A nanobody against a bacterial peroxiredoxin

A tryptophan on a surface loop, next to a cysteine, marks the site on this target, a bacterial thioredoxin-dependent peroxiredoxin. Helices and other loops complete the surface facing the nanobody. All structures and binding outcomes here are computed predictions, and none comes from an experiment.

Target sequence: MSLHEKLSQLNAEIIAALPAESVTVMREQTQRLRESRIVASAPKTGDRLKDFHLPNHLGEMRSLAALRERGPVVVTFYRGGWCPYCNLELRAYQAVLPEIKTAGATLVAITPELPDASLTTSEKNELEFEILTDAHADYTRKLGLVFTLPEPLRPIYQGLGINLEEHNGEGQFDLPLAATFVVDIDGAIASAFVDADYTSRAEPTDVVEVLQSLVKQNA

Starting nanobody: QVQLVESGGGLVQAGDSLRLACAASGISLSTATVGWFRQAPGKEREYIARIYAGGDETYYADSVKGRYTISRDNAKNTAYLQMNSLKPEDTANYYCAAARFEKDDGVYEFKIYWGQGTQVTVSS

Co-folded model of the target and the binder:
Amino acid sequence: MSLHEKLSQLNAEIIAALPAESVTVMREQTQRLRESRIVASAPKTGDRLKDFHLPNHLGEMRSLAALRERGPVVVTFYRGGWCPYCNLELRAYQAVLPEIKTAGATLVAITPELPDASLTTSEKNELEFEILTDAHADYTRKLGLVFTLPEPLRPIYQGLGINLEEHNGEGQFDLPLAATFVVDIDGAIASAFVDADYTSRAEPTDVVEVLQSLVKQNA
Amino acid sequence: QVQLVESGGGLVQAGDSLRLACAASGISLSTATVGWFRQAPGKEREYIARIYAGGDETYYADSVKGRYTISRDNAKNTAYLQMNSLKPEDTANYYCAAARFEKDDGVYEFKIYWGQGTQVTVSS
């Protein structure tokens, strides 16, 4: 079953379990984000992805420039371990991590979650790739991929037991769009996925296919 | 450890009423959305009624609206489906399910727990 099929099934199950009023608000806020045209100004295939300097859970700094010295880099943005769609996505990337490595690439995930929260996400999902903390979503904002959790959604999140400030820090309600980039060794984006719909994610097997095409081009 | 057990099924005549019960252990039904599903032989499972977590709000499929009523007794940790004006086409295996978000050290999973089902047969 593809990640898309798993996400669609999960979404149908969640929607069926939530009151209609809550579902309406959630859909309205996704539609408002779509209409804001935030995706239209996102990084695209052929652009250079801006460099980052972000810590892993041990406080060790990672940069896109340094990672590109070893091969292509898959950069995927996720909201947090509180998001069941994100957990499905991260496990799906773990399942194809051997193929990513065989293609000579490095996978990193970027999140506004604080290091303790991202470590828990890594451990519970049994991840073998690094998660980098983008405190306050500063790097993600430079890419134009940030939105602030709308006020109408905050009581709904509270009712689900989600406390964003525990995950991201006091006063932090900024979240990334669903986004995944394949960055070649020269820094150019070979493939870009960006979506305003938080239930939609890039298919990891499609990412592997892009990486395999890059290997053939460079051979 | 979570178990849902349906009861109250049986053979009845068209026009009769039945009350199904779904008794839960290992989970508090007050924290879950409880649903009733039915599956007739050779057909796909149909989601027919639900009562949402934390309140009294309900939903019914058009096929049963006005004839079926879902309720929950939190003190007994039991959900009920009152089925009135039964028709032969209501013949099916009836399942309850409980769905909720579960937090494990800040990682959230959406879980659905299923009962084993109880048979309802409506003869003409």

Residues are numbered sequentially along each chain, not by an antibody scheme. Every mutation is in the nanobody, and each variant is compared with the parent, the best design so far.

Problem: What do V107L and Y108H, neighbors in CDR3, do together?

Solution: Predicted affinity is about the same, and the parent stays. Leu107 keeps valine's contact with the target's Lys124 but trades Thr120 for Gly81 and Asn87. His108 retains tyrosine's backbone hydrogen bond to the target's Gly81 and its packing on Trp82 and Ile162, while losing Asn87 and Gly161. Gains and losses may cancel.

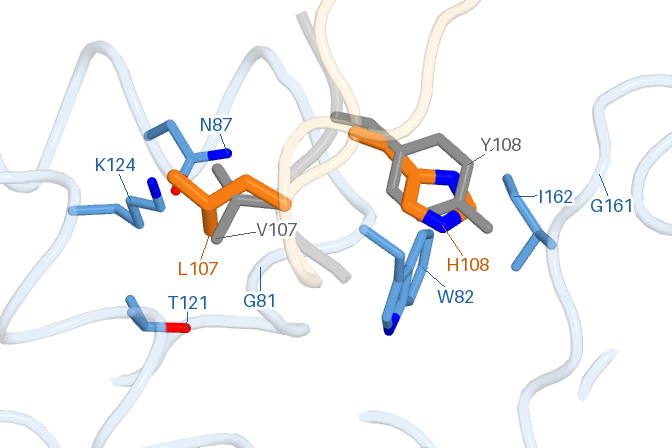
V107L and Y108H near the target's Gly81, Trp82 and Lys124, with old side chains gray, new ones orange and target residues blue. These views use one predicted model apiece and draw its polar contacts as dashes; the description keeps to bonds found in a majority of the models.

Problem: How does CDR3 take G106D with V107T?

Solution: The pair is predicted to weaken binding greatly, leaving no reliable pose. In the parent, Gly106 grazes the target's Gly81, Trp82 and His167, and Val107 rests on Thr120 and Lys124. An aspartate may be repelled by the target's nearby Asp116, though the more polar threonine could also be responsible.

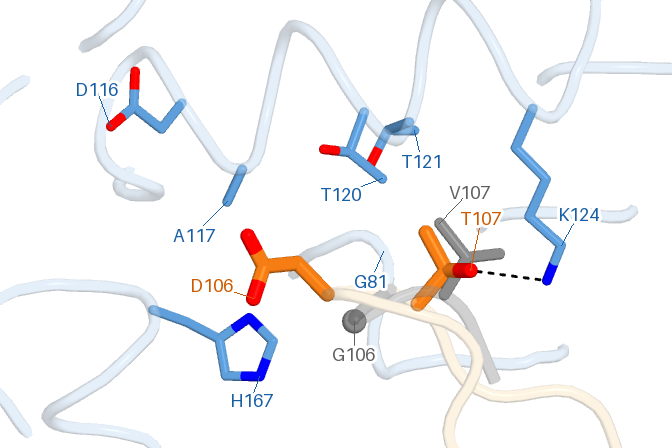
G106D and V107T with the target's Asp116, Thr120, Lys124 and His167.

Problem: What follows from R50W in CDR2?

Solution: Predicted affinity is far lower, and the complex cannot be modelled with confidence. Arg50 lies against the target's Ala16 and hydrogen-bonds to its backbone. A broad, rigid ring may not fit where that slender, flexible chain does.

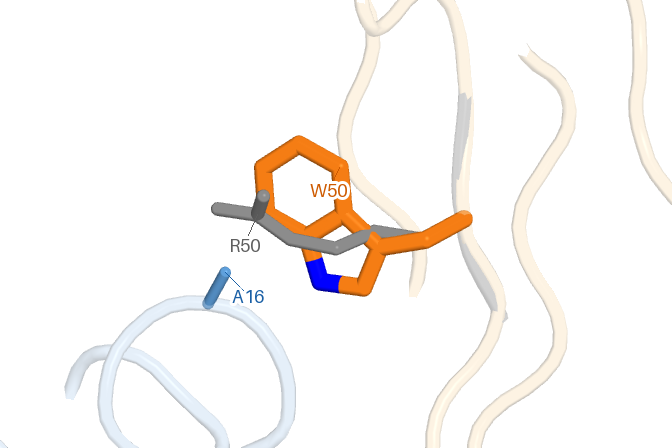
R50W, overlaid on the parent's pose, beside the target's Ala16.

Problem: What is the effect of D105G and F110W in CDR3?

Solution: They are predicted to strengthen binding, and both are carried forward. Gly105 gives up aspartate's salt bridge to the target's Lys124 and only brushes Thr120. Trp110 covers the same helical patch as phenylalanine: Leu10, Glu13, Ile14 and Ala17. The nanobody's Lys103 also gains contact with the target's Gly161, and Val107 with Thr121. A more flexible loop or a larger ring could explain the gain.

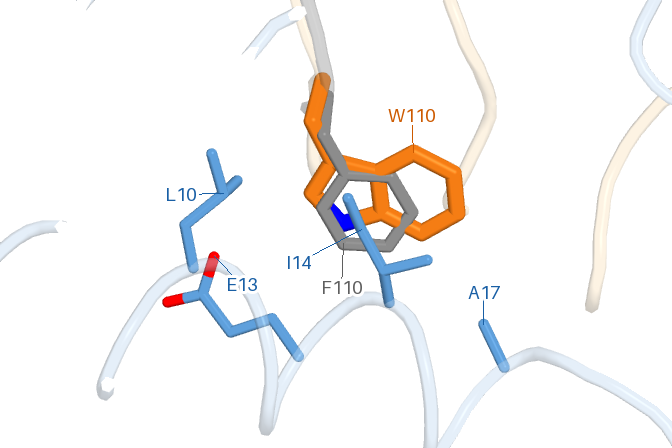
F110W against the target's Leu10, Glu13, Ile14 and Ala17.

Problem: What happens with R50A in CDR2 and V107P in CDR3?

Solution: Predicted affinity falls steeply, with no dependable pose. Alanine is probably too short to replace Arg50 against the target's Ala16. Proline may distort the loop where Val107 meets the target's Thr120, Thr121 and Lys124. Either could suffice.

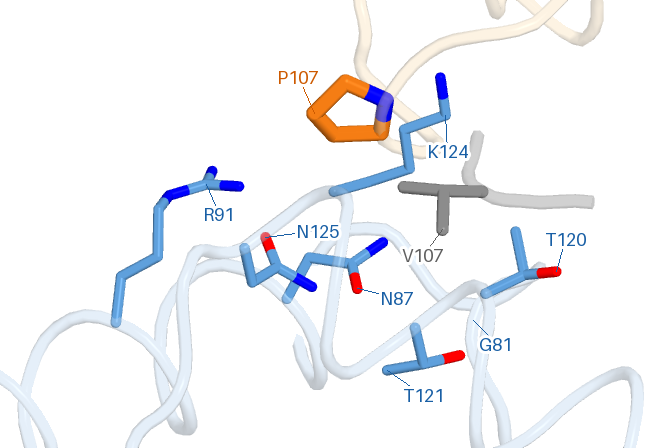
V107P, overlaid on the parent's pose, near the target's Thr120, Thr121 and Lys124.

Problem: How do R50Y in CDR2 and W110H in CDR3 fare?

Solution: This variant is predicted to weaken binding severely, and its placement is uncertain. Tyrosine puts another ring where Arg50 meets the target's Ala16. Histidine, smaller and more polar than Trp110, may be a poor partner for the target's Leu10 and Ile14. Their effects cannot be separated.

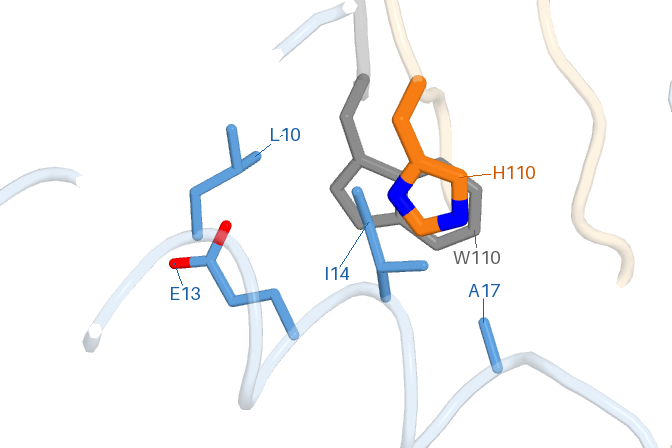
W110H with the target's Leu10, Glu13, Ile14 and Ala17.

Problem: What about R50M in CDR2 with Y108I in CDR3?

Solution: Predicted affinity is essentially unchanged, so neither is kept. Met50 lacks arginine's hydrogen bond and only skims the target's Ala16. Ile108 loses the target's Gly161 but preserves backbone bonds to Gly81 and Asn87 and packing on Trp82 and Ile162. This suggests that a flexible chain can serve at 50, and that 108 need not be aromatic.

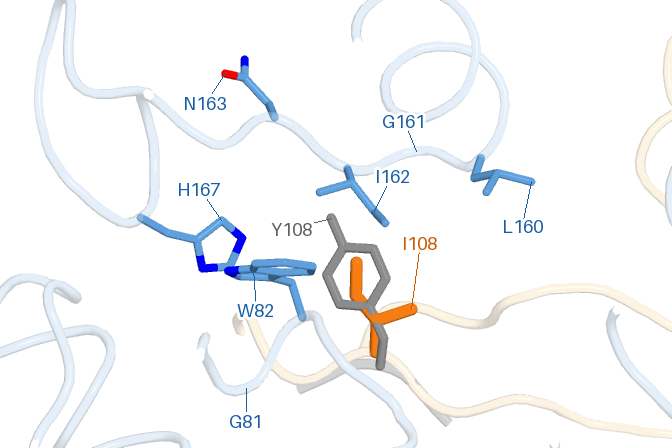
Y108I among the target's Gly81, Trp82, Gly161 and Ile162.

Problem: What do G106K and I112T bring to CDR3?

Solution: Predicted affinity is higher, and this variant becomes the parent. Glycine's backbone bond to the target's Trp82 gives way to Lys106's salt bridge with Asp116, hydrogen bond to the Glu166 backbone, and packing on Ala117 and His167. The nanobody's Tyr108 now reaches His167 too. Thr112 makes less contact with the target's Glu13 than isoleucine did. A positive charge in this acidic corner is the likelier cause, although neither mutation is tried alone.

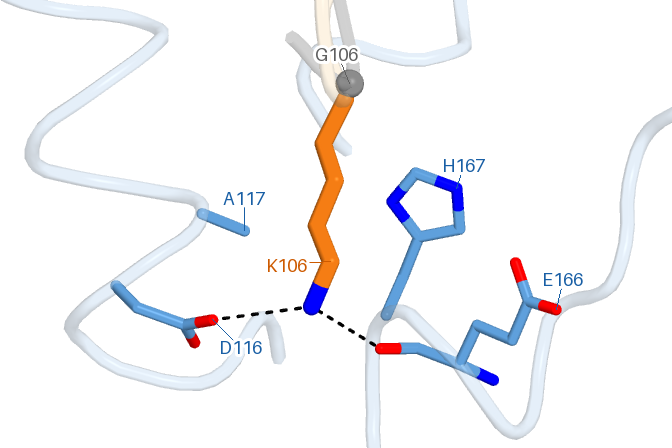
G106K with the target's Asp116, Ala117, Glu166 and His167.

Problem: What happens when CDR2 carries both R50M and Y52K?

Solution: The combination is predicted to weaken binding sharply. Met50 touches the target's Ala16 without arginine's hydrogen bond. Tyr52 lay across the target's Ala17, Leu18 and Pro19, whereas Lys52 bonds to the backbone of Ala16 and Leu18 but leaves Pro19. Since R50M was tolerated in an earlier pairing, the lost ring is the stronger suspect.

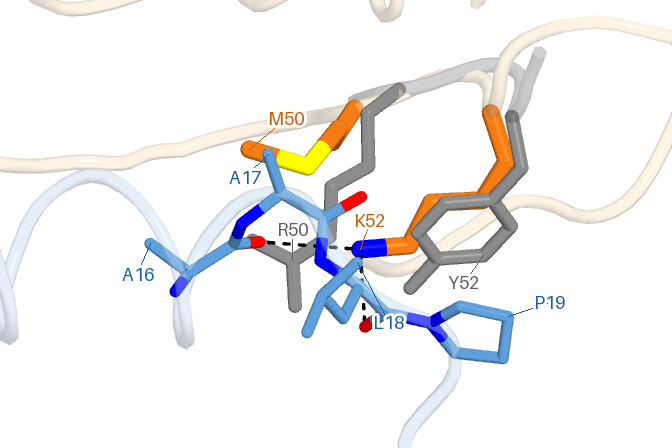
R50M and Y52K beside the target's Ala16, Ala17, Leu18 and Pro19.

Problem: What does Y52N do by itself in CDR2?

Solution: Predicted affinity is much lower. Asn52 keeps no lasting contact with the target, where tyrosine covered Ala17, Leu18 and Pro19. A short polar group seems unable to replace a broad face on this nonpolar stretch.

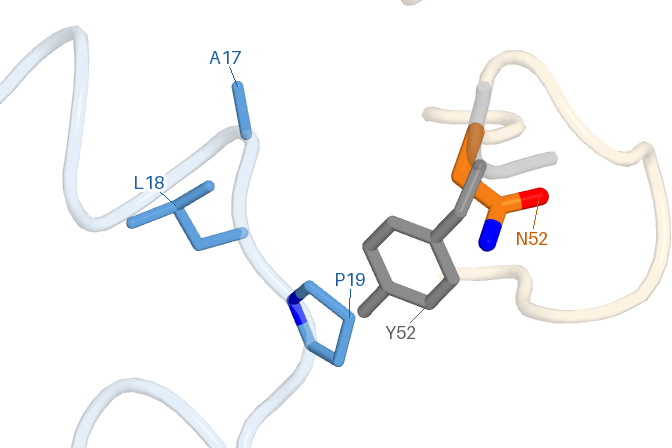
Y52N near the target's Ala17, Leu18 and Pro19.

Problem: How does the design respond to T33V in CDR1 and Y108R in CDR3?

Solution: A large drop in affinity is predicted. Val33 still touches the target's Ala17 but lacks the hydroxyl that bonded to its backbone. Arg108 keeps the backbone bonds and the target's Trp82 but loses Ile162 and His167, while the nanobody's Lys103 lets go of Gly161. Both the missing hydroxyl and a charge beside nonpolar residues could be costly.

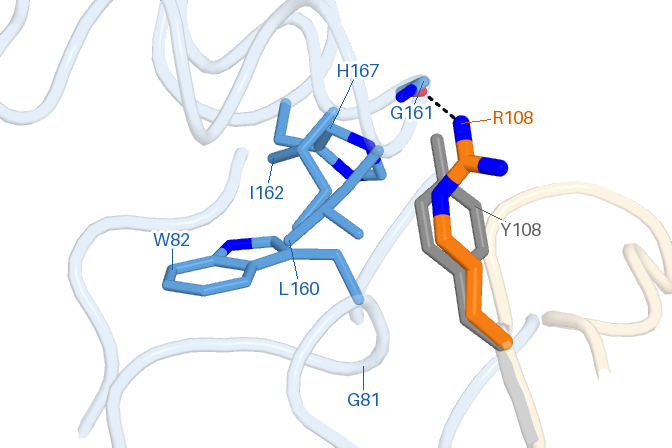
Y108R with the target's Trp82, Gly161, Ile162 and His167.

Problem: What comes of Y108F and W110F in CDR3?

Solution: Predicted affinity stays about level, and the parent is retained. Without tyrosine's hydroxyl, Phe108 makes no hydrogen bond to the target's Gly161 or His167, yet still rests on Trp82 and Ile162. Phe110 covers Leu10, Ile14 and Ala17 as tryptophan does, and adds Glu13. Nonpolar packing appears to matter more than the exact ring.

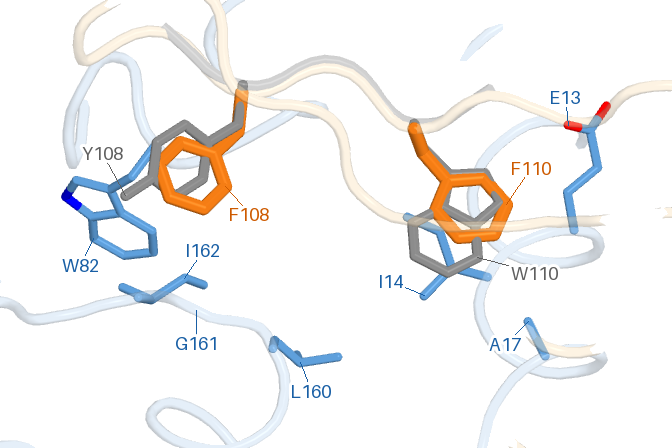
Y108F and W110F with the target's Ile14, Ala17, Trp82 and Ile162.

Problem: What does Y52F change in CDR2?

Solution: It has no clear effect on predicted affinity, and tyrosine stays. Phe52 lies on the same target residues, Ala17, Leu18 and Pro19, which suggests that the ring does the work and the hydroxyl is dispensable.

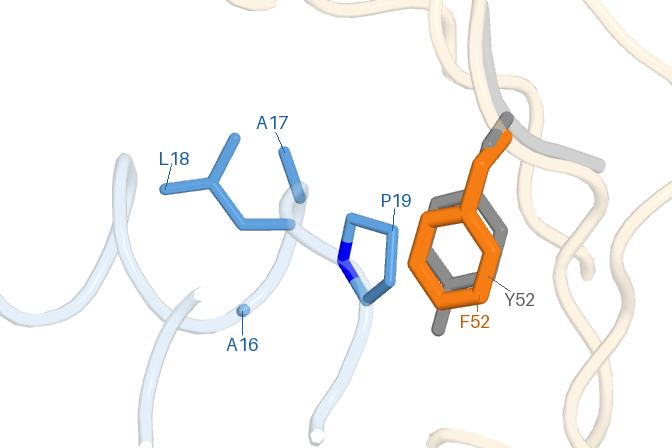
Y52F against the target's Ala17, Leu18 and Pro19.

Problem: What results from Y52L in CDR2 with F101Q in CDR3?

Solution: Together they are predicted to weaken binding substantially. Leu52 holds the target's Leu18 and Pro19 but loses Ala17. Gln101 exchanges phenylalanine's packing on the target's Pro84 and Leu160 for a hydrogen bond to the Leu160 backbone. Reduced nonpolar contact at either position may be the cause.

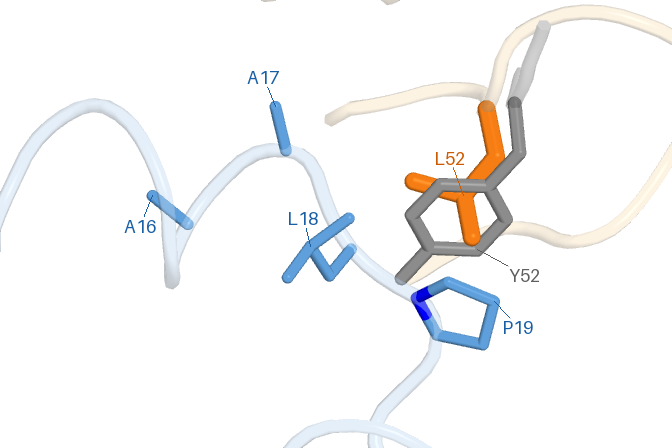
Y52L beside the target's Ala17, Leu18 and Pro19.

Problem: What does F101M do alone in CDR3?

Solution: It is predicted to strengthen binding and is kept. Met101 stays on the target's Pro84 but loses phenylalanine's contact with Leu160, so the contacts do not explain the gain. A flexible nonpolar chain may simply fit more comfortably.

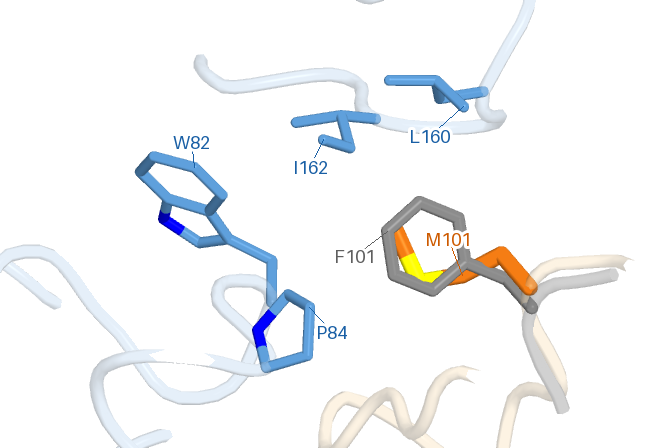
F101M among the target's Trp82, Pro84, Leu160 and Ile162.

The best design carries F101M, D105G, G106K, F110W and I112T. Its predicted affinity is far higher than the starting nanobody's, and its interface is modelled with confidence, with Thr112 now hydrogen-bonded to the target's Glu13.

Final nanobody: QVQLVESGGGLVQAGDSLRLACAASGISLSTATVGWFRQAPGKEREYIARIYAGGDETYYADSVKGRYTISRDNAKNTAYLQMNSLKPEDTANYYCAAARMEKDGKVYEWKTYWGQGTQVTVSS

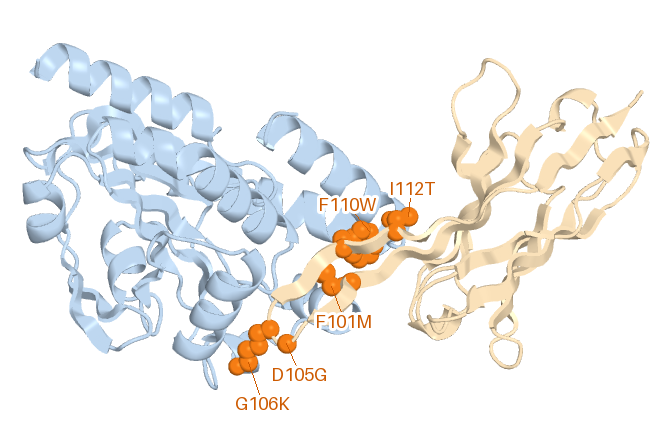
The final complex, with the target pale blue, the nanobody pale orange and side chains that differ from the start as orange spheres.

Against this target, the predictions favor an aromatic ring at nanobody position 52, over the target's Ala17 to Pro19, and a long, flexible chain at 50, beside Ala16. In CDR3 they favor methionine at 101 on Pro84, an uncharged residue at 108 that packs on Trp82 and Ile162, and tryptophan or phenylalanine at 110 on Leu10 and Ile14. Lysine at 106, facing Asp116, and glycine at 105 are favored too, though each arrives with a partner mutation. The nanobody's Asp104 and Glu109 form salt bridges with the target's Lys124 and Arg91, but are never varied.

The clearest changes to avoid, by these predictions, are tryptophan at 50 and asparagine at 52. Seen only in unfavorable pairs, and so less certain, are valine at 33, alanine or tyrosine at 50, lysine or leucine at 52, glutamine at 101, aspartate at 106, threonine or proline at 107, arginine at 108 and histidine at 110.